Swapping residues in a nanobody against Fc receptor-like protein 5

The target was Fc receptor-like protein 5 from Percomorphaceae: MKATALRIRLLMKVLVVQLAQVQNSYCAQDNGAAFPRVLPNRLQFFEYEFISFNCEFGGSAEWRVMRTLQEITPTNISNWETSAGSGTINPAFSSDSGEYWCEDGDGHRSNALNISVTAGSVILESPVHVTDGDHVTLKCQKKKDSGHPIAEFYKDGLHIKTVYEGNMVISNVSASDEGLYKCYISGAGESPESWLTVRGET

The starting nanobody, numbered sequentially along its chain, was: EVQLVESGGGVVQPGGSLRLSCAASGFTFSTYNDYWYRQAAGIERELIATIFNNGNTYYVDSVKGRFTISRDNSENTMYLQMNSLRAEDTGLYYCARRTFDSEPKEYWGQGTLVTVSS

Computed backbone of the complex, before any changes:
């Protein structure tokens, strides 16, 4: 329960995310573009949102939306409904956080989305991955009210930038920008963590 | 018990200087950010300055160039040096600390009053 145990958990989370990315790349090496379509078009959500997934790929109509939850939860109330090529979470809870992907009847898998649902008041919008040299925008959003709060951005636990309007741009990203990101808004709290993957050129 | 105690407030003339202190006690975590906020009458509390774990600083435009936040980790005390004070700097000044344990947490002081008047 000490700082050492926390560091081990953080390293294990990073390793699990990296292993999932390597495995996902290996399994989905054909064109690499197939993801479940998620609406709203984000990877982090507040509790009680409605989230939908769609697995519309060419060819087979047998794709199903699959998930592996990050935490073990009791199955008291079913809020996860699936049908041909789609799935919905209504309402979303933090226990719905996990990995979401499309799978056909032969076990072929799409790329996976890492979905985070927070009971907190702040989310971080970040892309699943970017290509070396791109511009990347990270958005720090709070649950309530318009306005342009002061947002603090962190990489691997260290502060990197404070912005007035909630957005941070990383220009000309490189492998050194890869890492675990989160943001914080005073009075509202912090976002879940999101791993930013930077891929080399094709 | 963790505690933040502000001191150093008082009455000062426009153009004057004042140094606020925030003494922290009971904290066992080694990584934290420290903040100064102020609250004028009838206005919501506003952030004015931050000093981060890695030593980075941030100031809102209204105090930039006039106020300096600093921290002495060996004395567990942070400071706000306020120069070129103006009437609109009058208010109740709070320090706050955010810690980076497994559950981030925010701690607040009780405030110290600064009055800028001739």
């Amino acid at each position: 329960m000490k700082a050492t145990a926390l560091r081990i958990r953080l390293l294990m989370k990073v390793l699990v995310v990296q292993l999932a990315q390597v495995q996902n790349s290996y399994c989905a090496q054909d064109n690499g573009a197939a993801f479940p379509r998620v609406l709203p078009n984000r990877l982090q959500f507040f509790e009680y949102e409605f989230i939908s997934f769609n697995c519309e790929f060419g060819g087979s109509a047998e794709w199903r939306v699959m998930r592996t939850l990050q935490e073990i939860t009791p199955t008291n109330i079913s809020n996860w409904e699936t049908s041909a090529g789609s799935g919905t979470i209504n309402p979303a809870f933090s226990s719905d956080s996990g990995e979401y992907w499309c799978e056909d009847g032969d076990g072929h898998r799409s790329n996976a989305l890492n979905i985070s649902v927070t009971a907190g008041s702040v989310i971080l919008e970040s892309p699943v991955h970017v290509t070396d040299g791109d511009h990347v925008t990270l958005k720090c959003q709070k649950k309530k009210d318009s306005g342009h709060p002061i947002a603090e951005f962190y990489k691997d636990g260290l502060h990197i930038k404070t912005v007035y309007e909630g957005n941070m741009v990383i220009s000309n990203v490189s492998a050194s920008d890869e890492g675990l990101y989160k943001c914080y808004i005073s009075g509202a709290g912090e976002s879940p963590e999101s791993w930013l993957t930077v891929r080399g050129e094709t | 018990e963790v505690q933040l105690v502000e001191s150093g407030g008082g009455v000062v003339q426009p153009g004057g200087s004042l140094r606020l202190s925030c003494a922290a006690s009971g904290f066992t975590f080694s990584t934290y950010n420290d903040y100064w906020y102020r609250q004028a009458a009838g206005i919501e509390r506003e952030l004015i300055a931050t000093i981060f774990n890695n030593g980075n600083t941030y100031y809102v435009d209204s105090v930039k160039g006039r106020f300096t936040i600093s921290r002495d980790n060996s004395e567990n005390t942070m400071y706000l040096q306020m120069n070129s004070l103006r009437a609109e700097d009058t208010g109740l000044y709070y320090c706050a600390r955010r810690t980076f344990d497994s559950e981030p947490k925010e701690y607040w002081g009780q405030g110290t009053l600064v009055t800028v008047s001739s």

Every structure and outcome here is a model's prediction, plausible but never checked by experiment.

Mutant 1. With methionine in place of Pro104, in the binder's CDR3 loop, the nanobody was about as likely to bind as before, by the model. The swap traded a rigid ring for a flexible, nonpolar chain, but neither version could be placed reliably on the target. The starting design remained the running best.

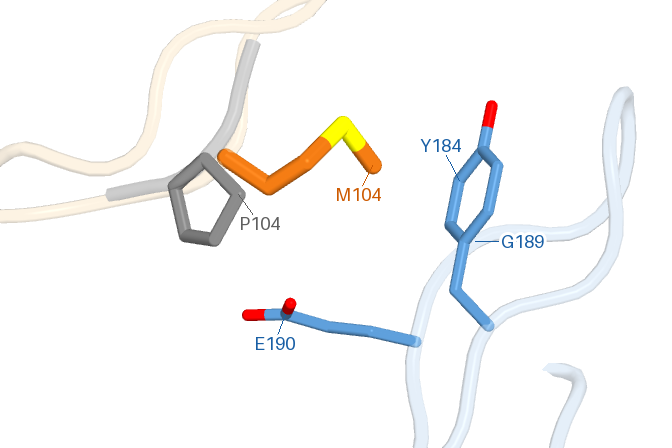
Methionine in place of Pro104 is shown with target Tyr184, Gly189 and Glu190, with the old side chain gray, the new one orange and target residues blue. Dashes in these pictures mark polar contacts in a single prediction; the text counts only contacts that most of the models share.

Mutant 2. Serine in place of Asn54, in CDR2, made predicted binding less likely. Serine is polar like asparagine but has a shorter reach. With no dependable structure for either complex, contacts could not explain the decline, and the swap was dropped.

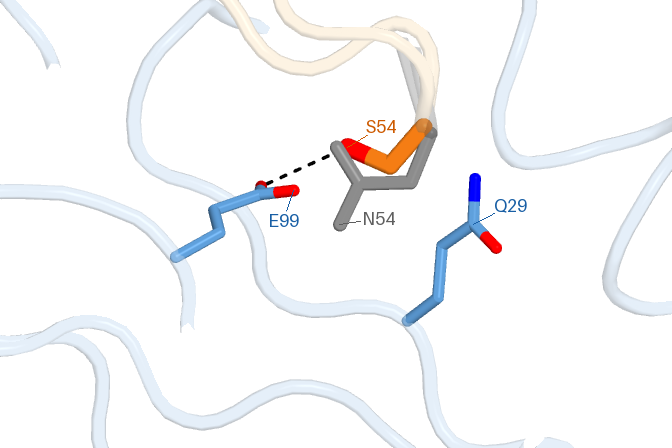
Serine in place of Asn54 appears with target Gln29 and Glu99, the old binder overlaid on the new pose.

Mutant 3. Arginine in place of Asn33, in CDR1, left the nanobody less likely to bind, by the model. A small, neutral amide became a long, positively charged side chain. Again neither version had a clear docking position to interpret, and the starting design stayed.

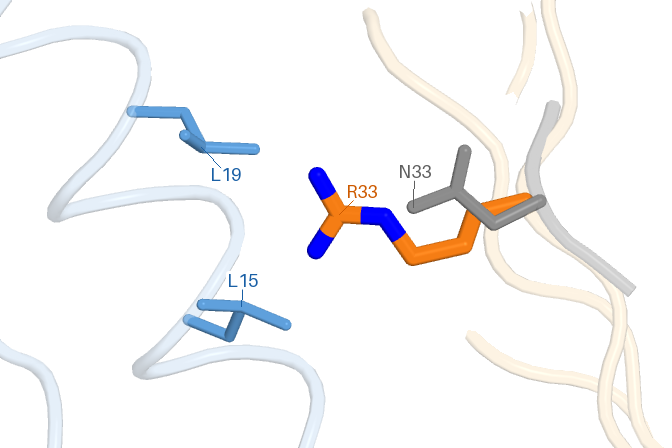
Arginine in place of Asn33 appears with target Leu15 and Leu19, the old binder overlaid on the new pose.

Mutant 4. With phenylalanine in place of Tyr58, in CDR2, the model judged binding more likely. The nanobody now took up a defined position, with Phe58 resting against the target's Ile150, Thr162 and Tyr164. The swap removed only a hydroxyl group, which suggested that this largely nonpolar patch suited a plain ring better than one with a polar tip. This mutant became the running best.

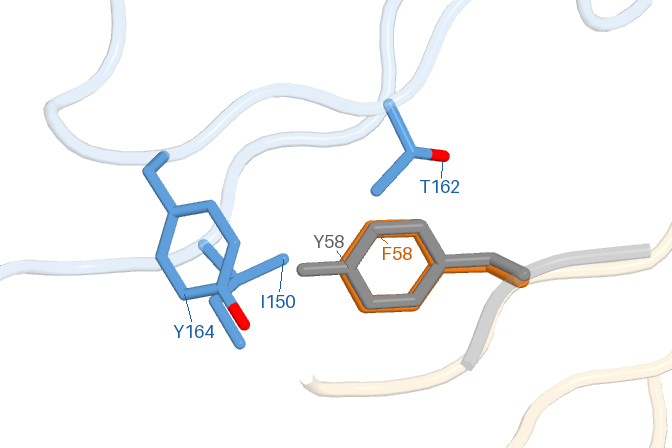
Phenylalanine in place of Tyr58 is shown with target Ile150, Thr162 and Tyr164.

Mutant 5. Histidine in place of Phe52, in CDR2, made binding far less likely in the model. Phe52 had lain against the target's Glu152 and His159, whereas the mutant had no reliable position. Histidine is aromatic too, but its smaller, more polar ring was probably a poor cover for that surface. Phe52 was kept.

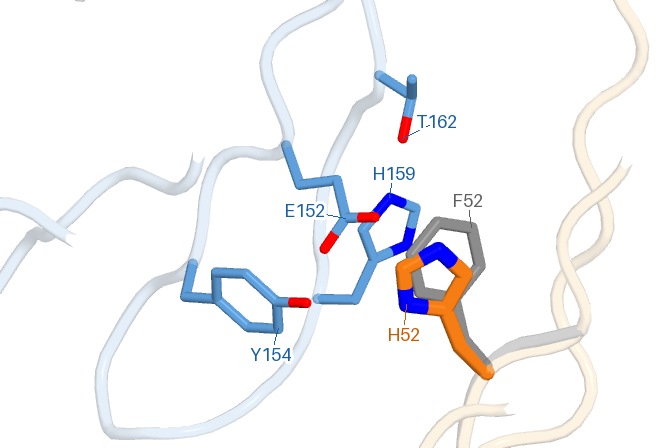
Histidine in place of Phe52 is overlaid on the earlier pose, with target Glu152, Tyr154, His159 and Thr162.

Mutant 6. Leucine in place of Phe52 in CDR2, together with tyrosine in place of Arg98 in CDR3, gave a nanobody far less likely to bind, by the model. Arg98 had formed salt bridges with the target's Glu152 and Glu190 and leaned on its Tyr184. Tyrosine could not supply that positive charge, and leucine lacked the flat ring of Phe52. Either loss could explain why the complex became uncertain, and neither swap was kept.

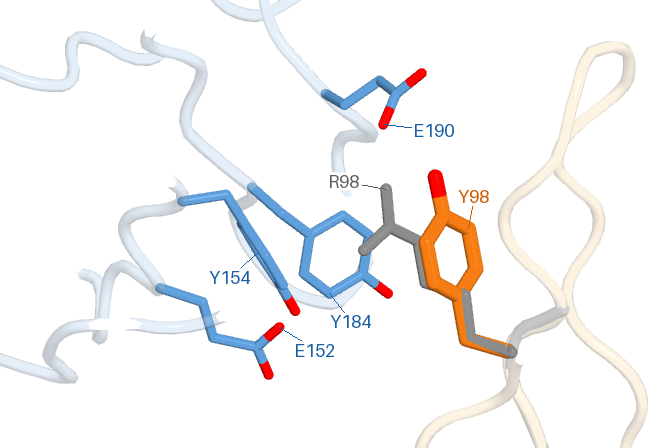
Tyrosine in place of Arg98 is overlaid on the earlier pose, with target Glu152, Tyr154, Tyr184 and Glu190.

Mutant 7. Methionine in place of Pro104, now on the design carrying Phe58, left the predicted likelihood of binding about the same. This CDR3 residue touched the target's Glu190 as proline and its Tyr184 as methionine. One contact had apparently been exchanged for another of similar worth, and the running best retained proline.

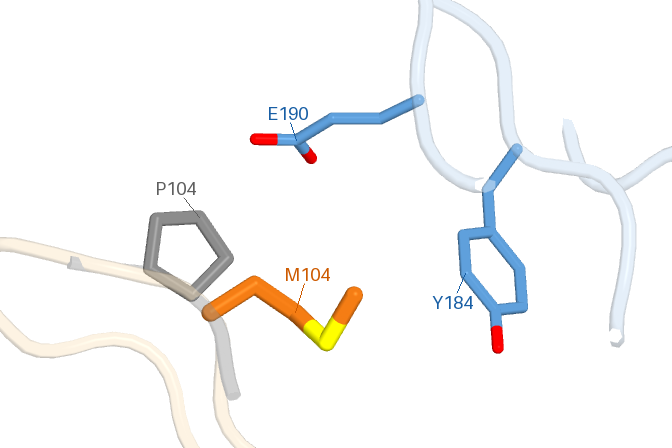
Methionine in place of Pro104 is shown with target Tyr184 and Glu190.

Mutant 8. Methionine in place of Phe100, in CDR3, made the nanobody more likely to bind, by the model. Both side chains sat against the target's Tyr154, so the contacts alone did not explain the gain. The flexible methionine may have fitted that ring more comfortably than a rigid phenylalanine did. Met100 joined Phe58 in the running best.

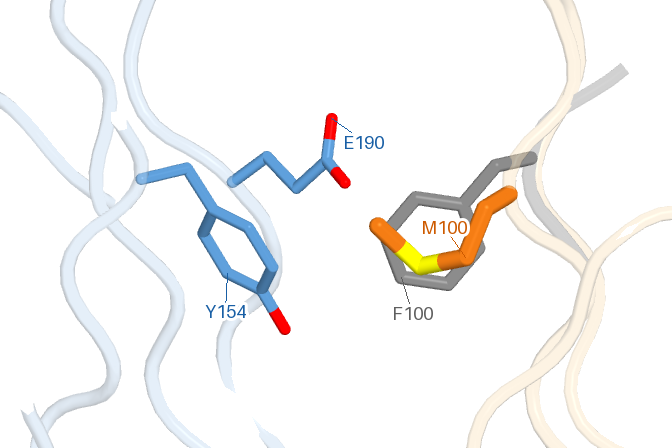
Methionine in place of Phe100 is shown with target Tyr154 and Glu190.

Mutant 9. With serine in place of Phe52 in CDR2 and tyrosine in place of Pro104 in CDR3, predicted binding became far less likely. Before, Phe52 had covered the target's Glu152 and His159, while Pro104 only grazed its Glu190. Afterward the nanobody docked differently, with Ser52 hydrogen-bonded to target Glu81 and Tyr104 against target Leu39. Losing the Phe52 ring was a plausible cause, though the swaps were not tested separately. Both were discarded.

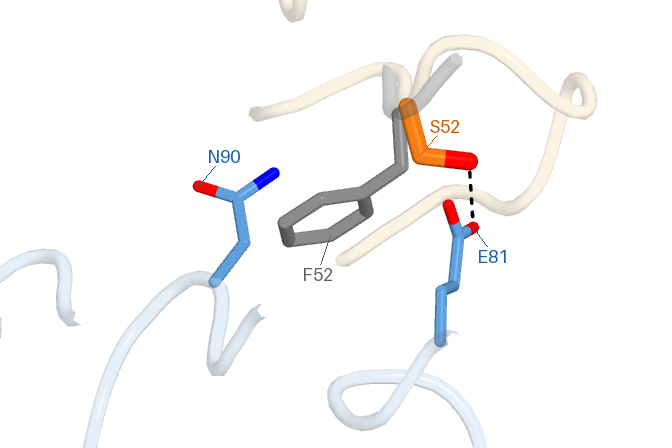
Serine in place of Phe52 appears with target Glu81 and Asn90, the old binder overlaid on the new pose.

Mutant 10. This mutant had leucine in place of Asn33 in CDR1 and histidine in place of Phe58 in CDR2, and the model found it far less likely to bind. Asn33 had made a hydrogen bond to the target's Tyr154, which a leucine side chain cannot do. Histidine brought polarity to the ring that had faced target Ile150, Thr162 and Tyr164. No dependable complex emerged, perhaps for both reasons, and the running best stood.

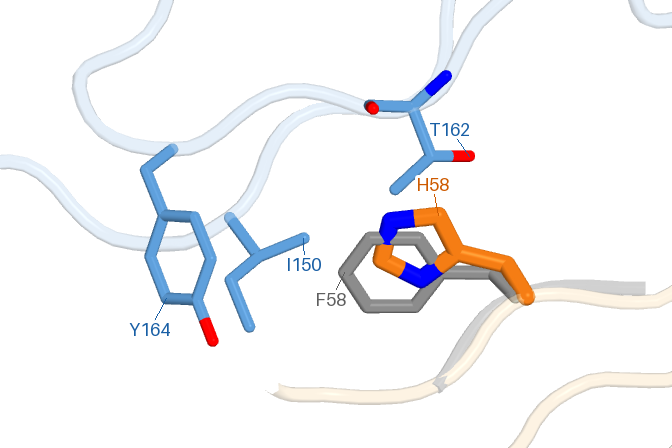
Histidine in place of Phe58 is overlaid on the earlier pose, with target Ile150, Thr162 and Tyr164.

Mutant 11. Asparagine in place of Phe58 in CDR2, paired with glutamate in place of Arg98 in CDR3, made binding far less likely, by the model. Arg98 had bridged the target's Glu152 and Glu190, hydrogen-bonded to its Tyr154 and touched its Tyr184. Glutamate would probably be repelled by that acidic pair, while asparagine offered little nonpolar surface to the patch around target Ile150. The nanobody lost its defined position, with each swap's share unknown, and both were dropped.

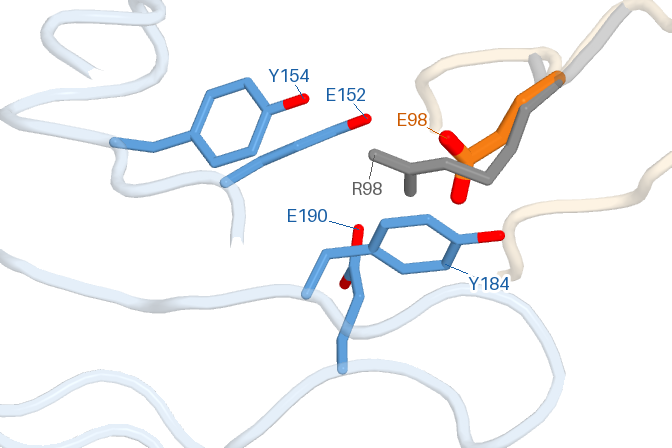
Glutamate in place of Arg98 is overlaid on the earlier pose, with target Glu152, Tyr154, Tyr184 and Glu190.

Mutant 12. Alanine in place of Phe58 left the nanobody far less likely to bind in the prediction. The CDR2 ring that had met the target's Ile150, Thr162 and Tyr164 shrank to a methyl group, and the docking became uncertain. Nonpolar character alone was apparently insufficient without the bulk to reach the patch. Phe58 stayed.

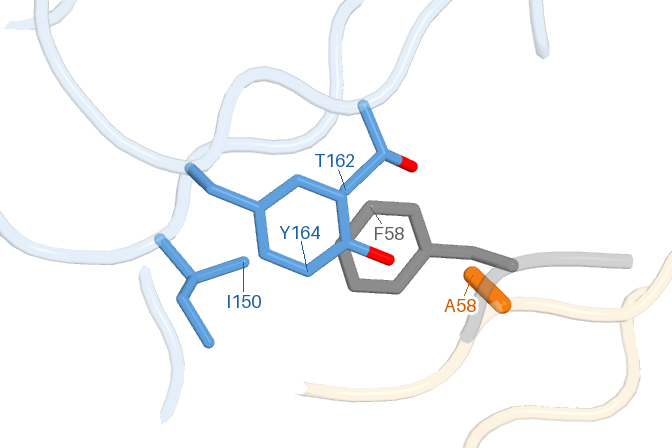
Alanine in place of Phe58 is shown with target Ile150, Thr162 and Tyr164.

Mutant 13. Given glutamine in place of Phe52, in CDR2, the model rated binding far less likely. In principle an amide could hydrogen-bond to the target's Glu152 or His159, yet no reliable arrangement appeared. Although those residues are polar, they seemed better served by a broad, nonpolar ring. The running best was unchanged.

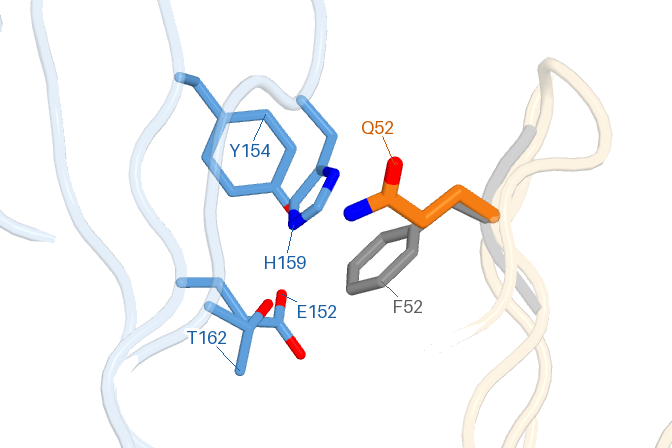
Glutamine in place of Phe52 is overlaid on the earlier pose, with target Glu152, Tyr154, His159 and Thr162.

Mutant 14. Threonine in place of Phe58, in CDR2, produced a mutant far less likely to bind, by the model. Short, branched and partly polar, threonine probably could not span the target's Ile150, Thr162 and Tyr164 as the ring had. The nanobody's placement was no longer clear, and the swap was set aside.

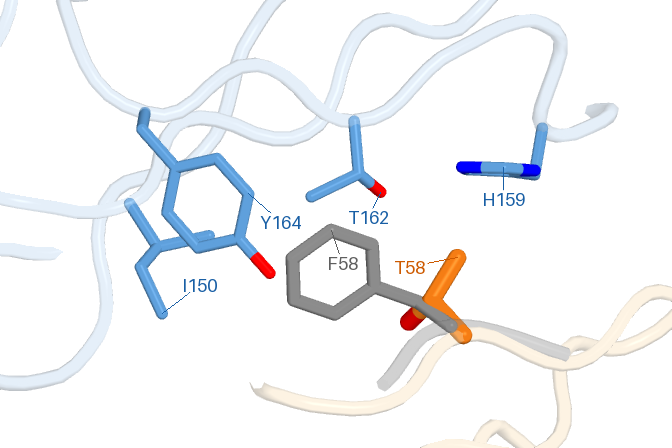
Threonine in place of Phe58 is shown with target Ile150, His159, Thr162 and Tyr164.

Mutant 15. With arginine in place of Phe52 in CDR2 and tyrosine in place of Glu106 in CDR3, modelled binding was far less likely. Phe52 had rested on the target's Glu152 and His159, and Glu106 had hydrogen-bonded to its Tyr184. Arginine might have seemed a natural partner for Glu152, but no convincing complex formed. The lost ring, the lost carboxylate or both could have been responsible, and neither swap went forward.

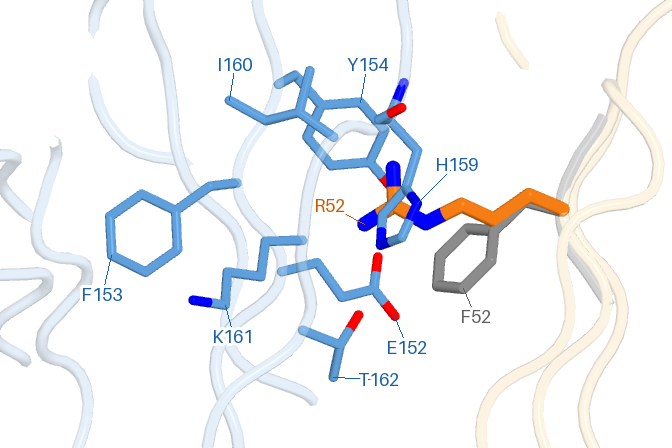
Arginine in place of Phe52 is overlaid on the earlier pose, with target residues including Glu152, Tyr154, His159 and Thr162.

Mutant 16. Aspartate in place of Tyr35 in CDR1, with tryptophan in place of Asp101 in CDR3, made the nanobody more likely to bind, by the model. Tyr35 had touched and hydrogen-bonded to the target's Glu152, while Asp35 found no lasting partner. Conversely, Asp101 had lacked a consistent contact, but Trp101 spread across target Tyr154, Gly157, Lys182, Tyr184 and Glu190, and hydrogen-bonded to Glu190. Elsewhere, binder Asn56 came against target His159, and binder Ser102 and Glu103 gained backbone hydrogen bonds to target Tyr184. The binder gave up hydrogen bonds from Tyr37 to target Ser186 and from Arg98 to target Tyr154, as well as the contact of Leu47 with target Ile150. The large indole ring plausibly outweighed these losses, but neither swap was tried alone. Both entered the running best.

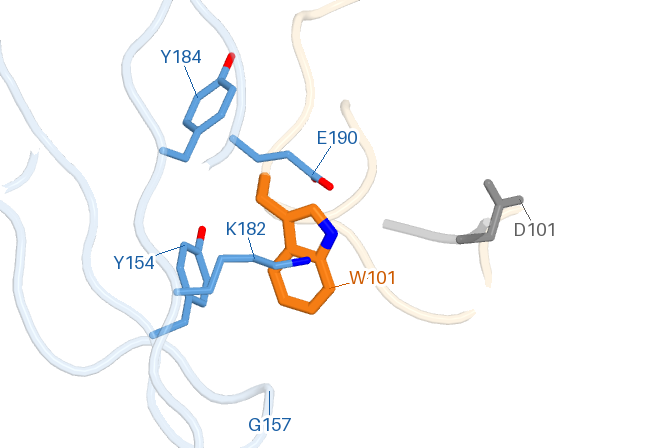
Tryptophan in place of Asp101 appears with target Tyr154, Gly157, Lys182, Tyr184 and Glu190, the old binder overlaid on the new pose.

Mutant 17. Histidine in place of Phe52 and phenylalanine in place of Asn56, both in CDR2, made predicted binding far less likely. His52 still lay against the target's Glu152 and His159 and added hydrogen bonds to its His159 and Thr162. Phe56 stayed in touch with His159 but lost the hydrogen bonds that Asn56 had made to that residue's side chain and backbone. The nanobody shifted, and its Glu103 traded hydrogen bonds with target Tyr184 and Ser186 for packing against Tyr184 and Gly187 and a bond to the backbone of target Ala188. The new bonds evidently did not compensate. His52 had already done badly alone, so the effect of Phe56 remained unclear, and both swaps were dropped.

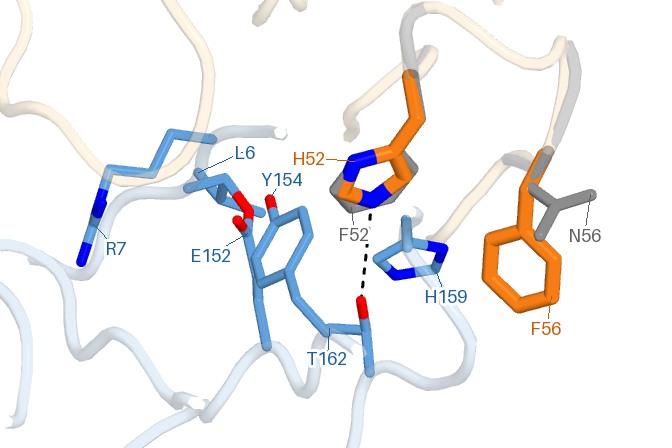
Histidine in place of Phe52 and phenylalanine in place of Asn56 appear with target residues including Glu152, Tyr154, His159 and Thr162, the old binder overlaid on the new pose.

The best design overall was mutant 16, which carried Asp35, Phe58, Met100 and Trp101. By the model it was far more likely to bind than the start, although its interface was predicted with only moderate confidence.

Its sequence was: EVQLVESGGGVVQPGGSLRLSCAASGFTFSTYNDDWYRQAAGIERELIATIFNNGNTFYVDSVKGRFTISRDNSENTMYLQMNSLRAEDTGLYYCARRTMWSEPKEYWGQGTLVTVSS

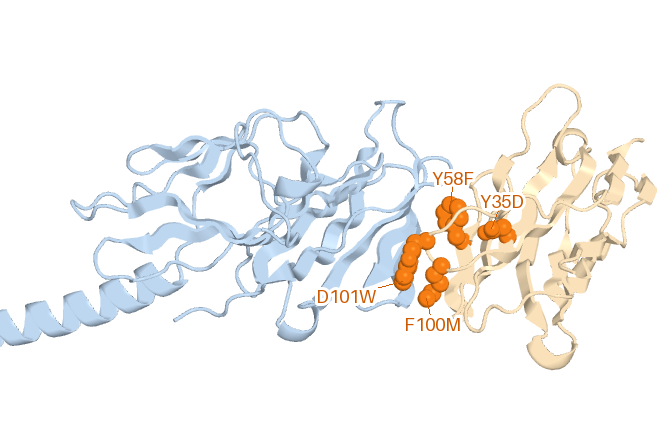
The whole final complex is shown with the target pale blue, the binder pale orange and the side chains that differ from the start as orange spheres.

Against this target, the predictions favored plain aromatic rings in CDR2: Phe52 on the target's Glu152 and His159, and Phe58 on its Ile150 and Thr162. Beside them, the binder's Asn54 and Asn56 offered amides that hydrogen-bonded to the backbone of target His159. Binder Asn33 bonded to target Tyr154, and framework Asp61 met target Tyr164, though the separate worth of these polar contacts was not established.

In CDR3, the favored design had a positive charge at position 98 facing target Glu152, a flexible methionine at 100 against target Tyr154, and a broad tryptophan at 101, introduced together with Asp35, reaching target Tyr154, Tyr184 and Glu190. Backbone hydrogen bonds from binder residues 102 and 103 tied the loop to target Tyr184, while position 104 had accepted either proline or methionine.

The predictions argued against smaller or more polar side chains at binder positions 52 and 58, even relatives as close as histidine or, at 58, tyrosine. They also disfavored replacing Arg98, although that evidence came only from paired swaps.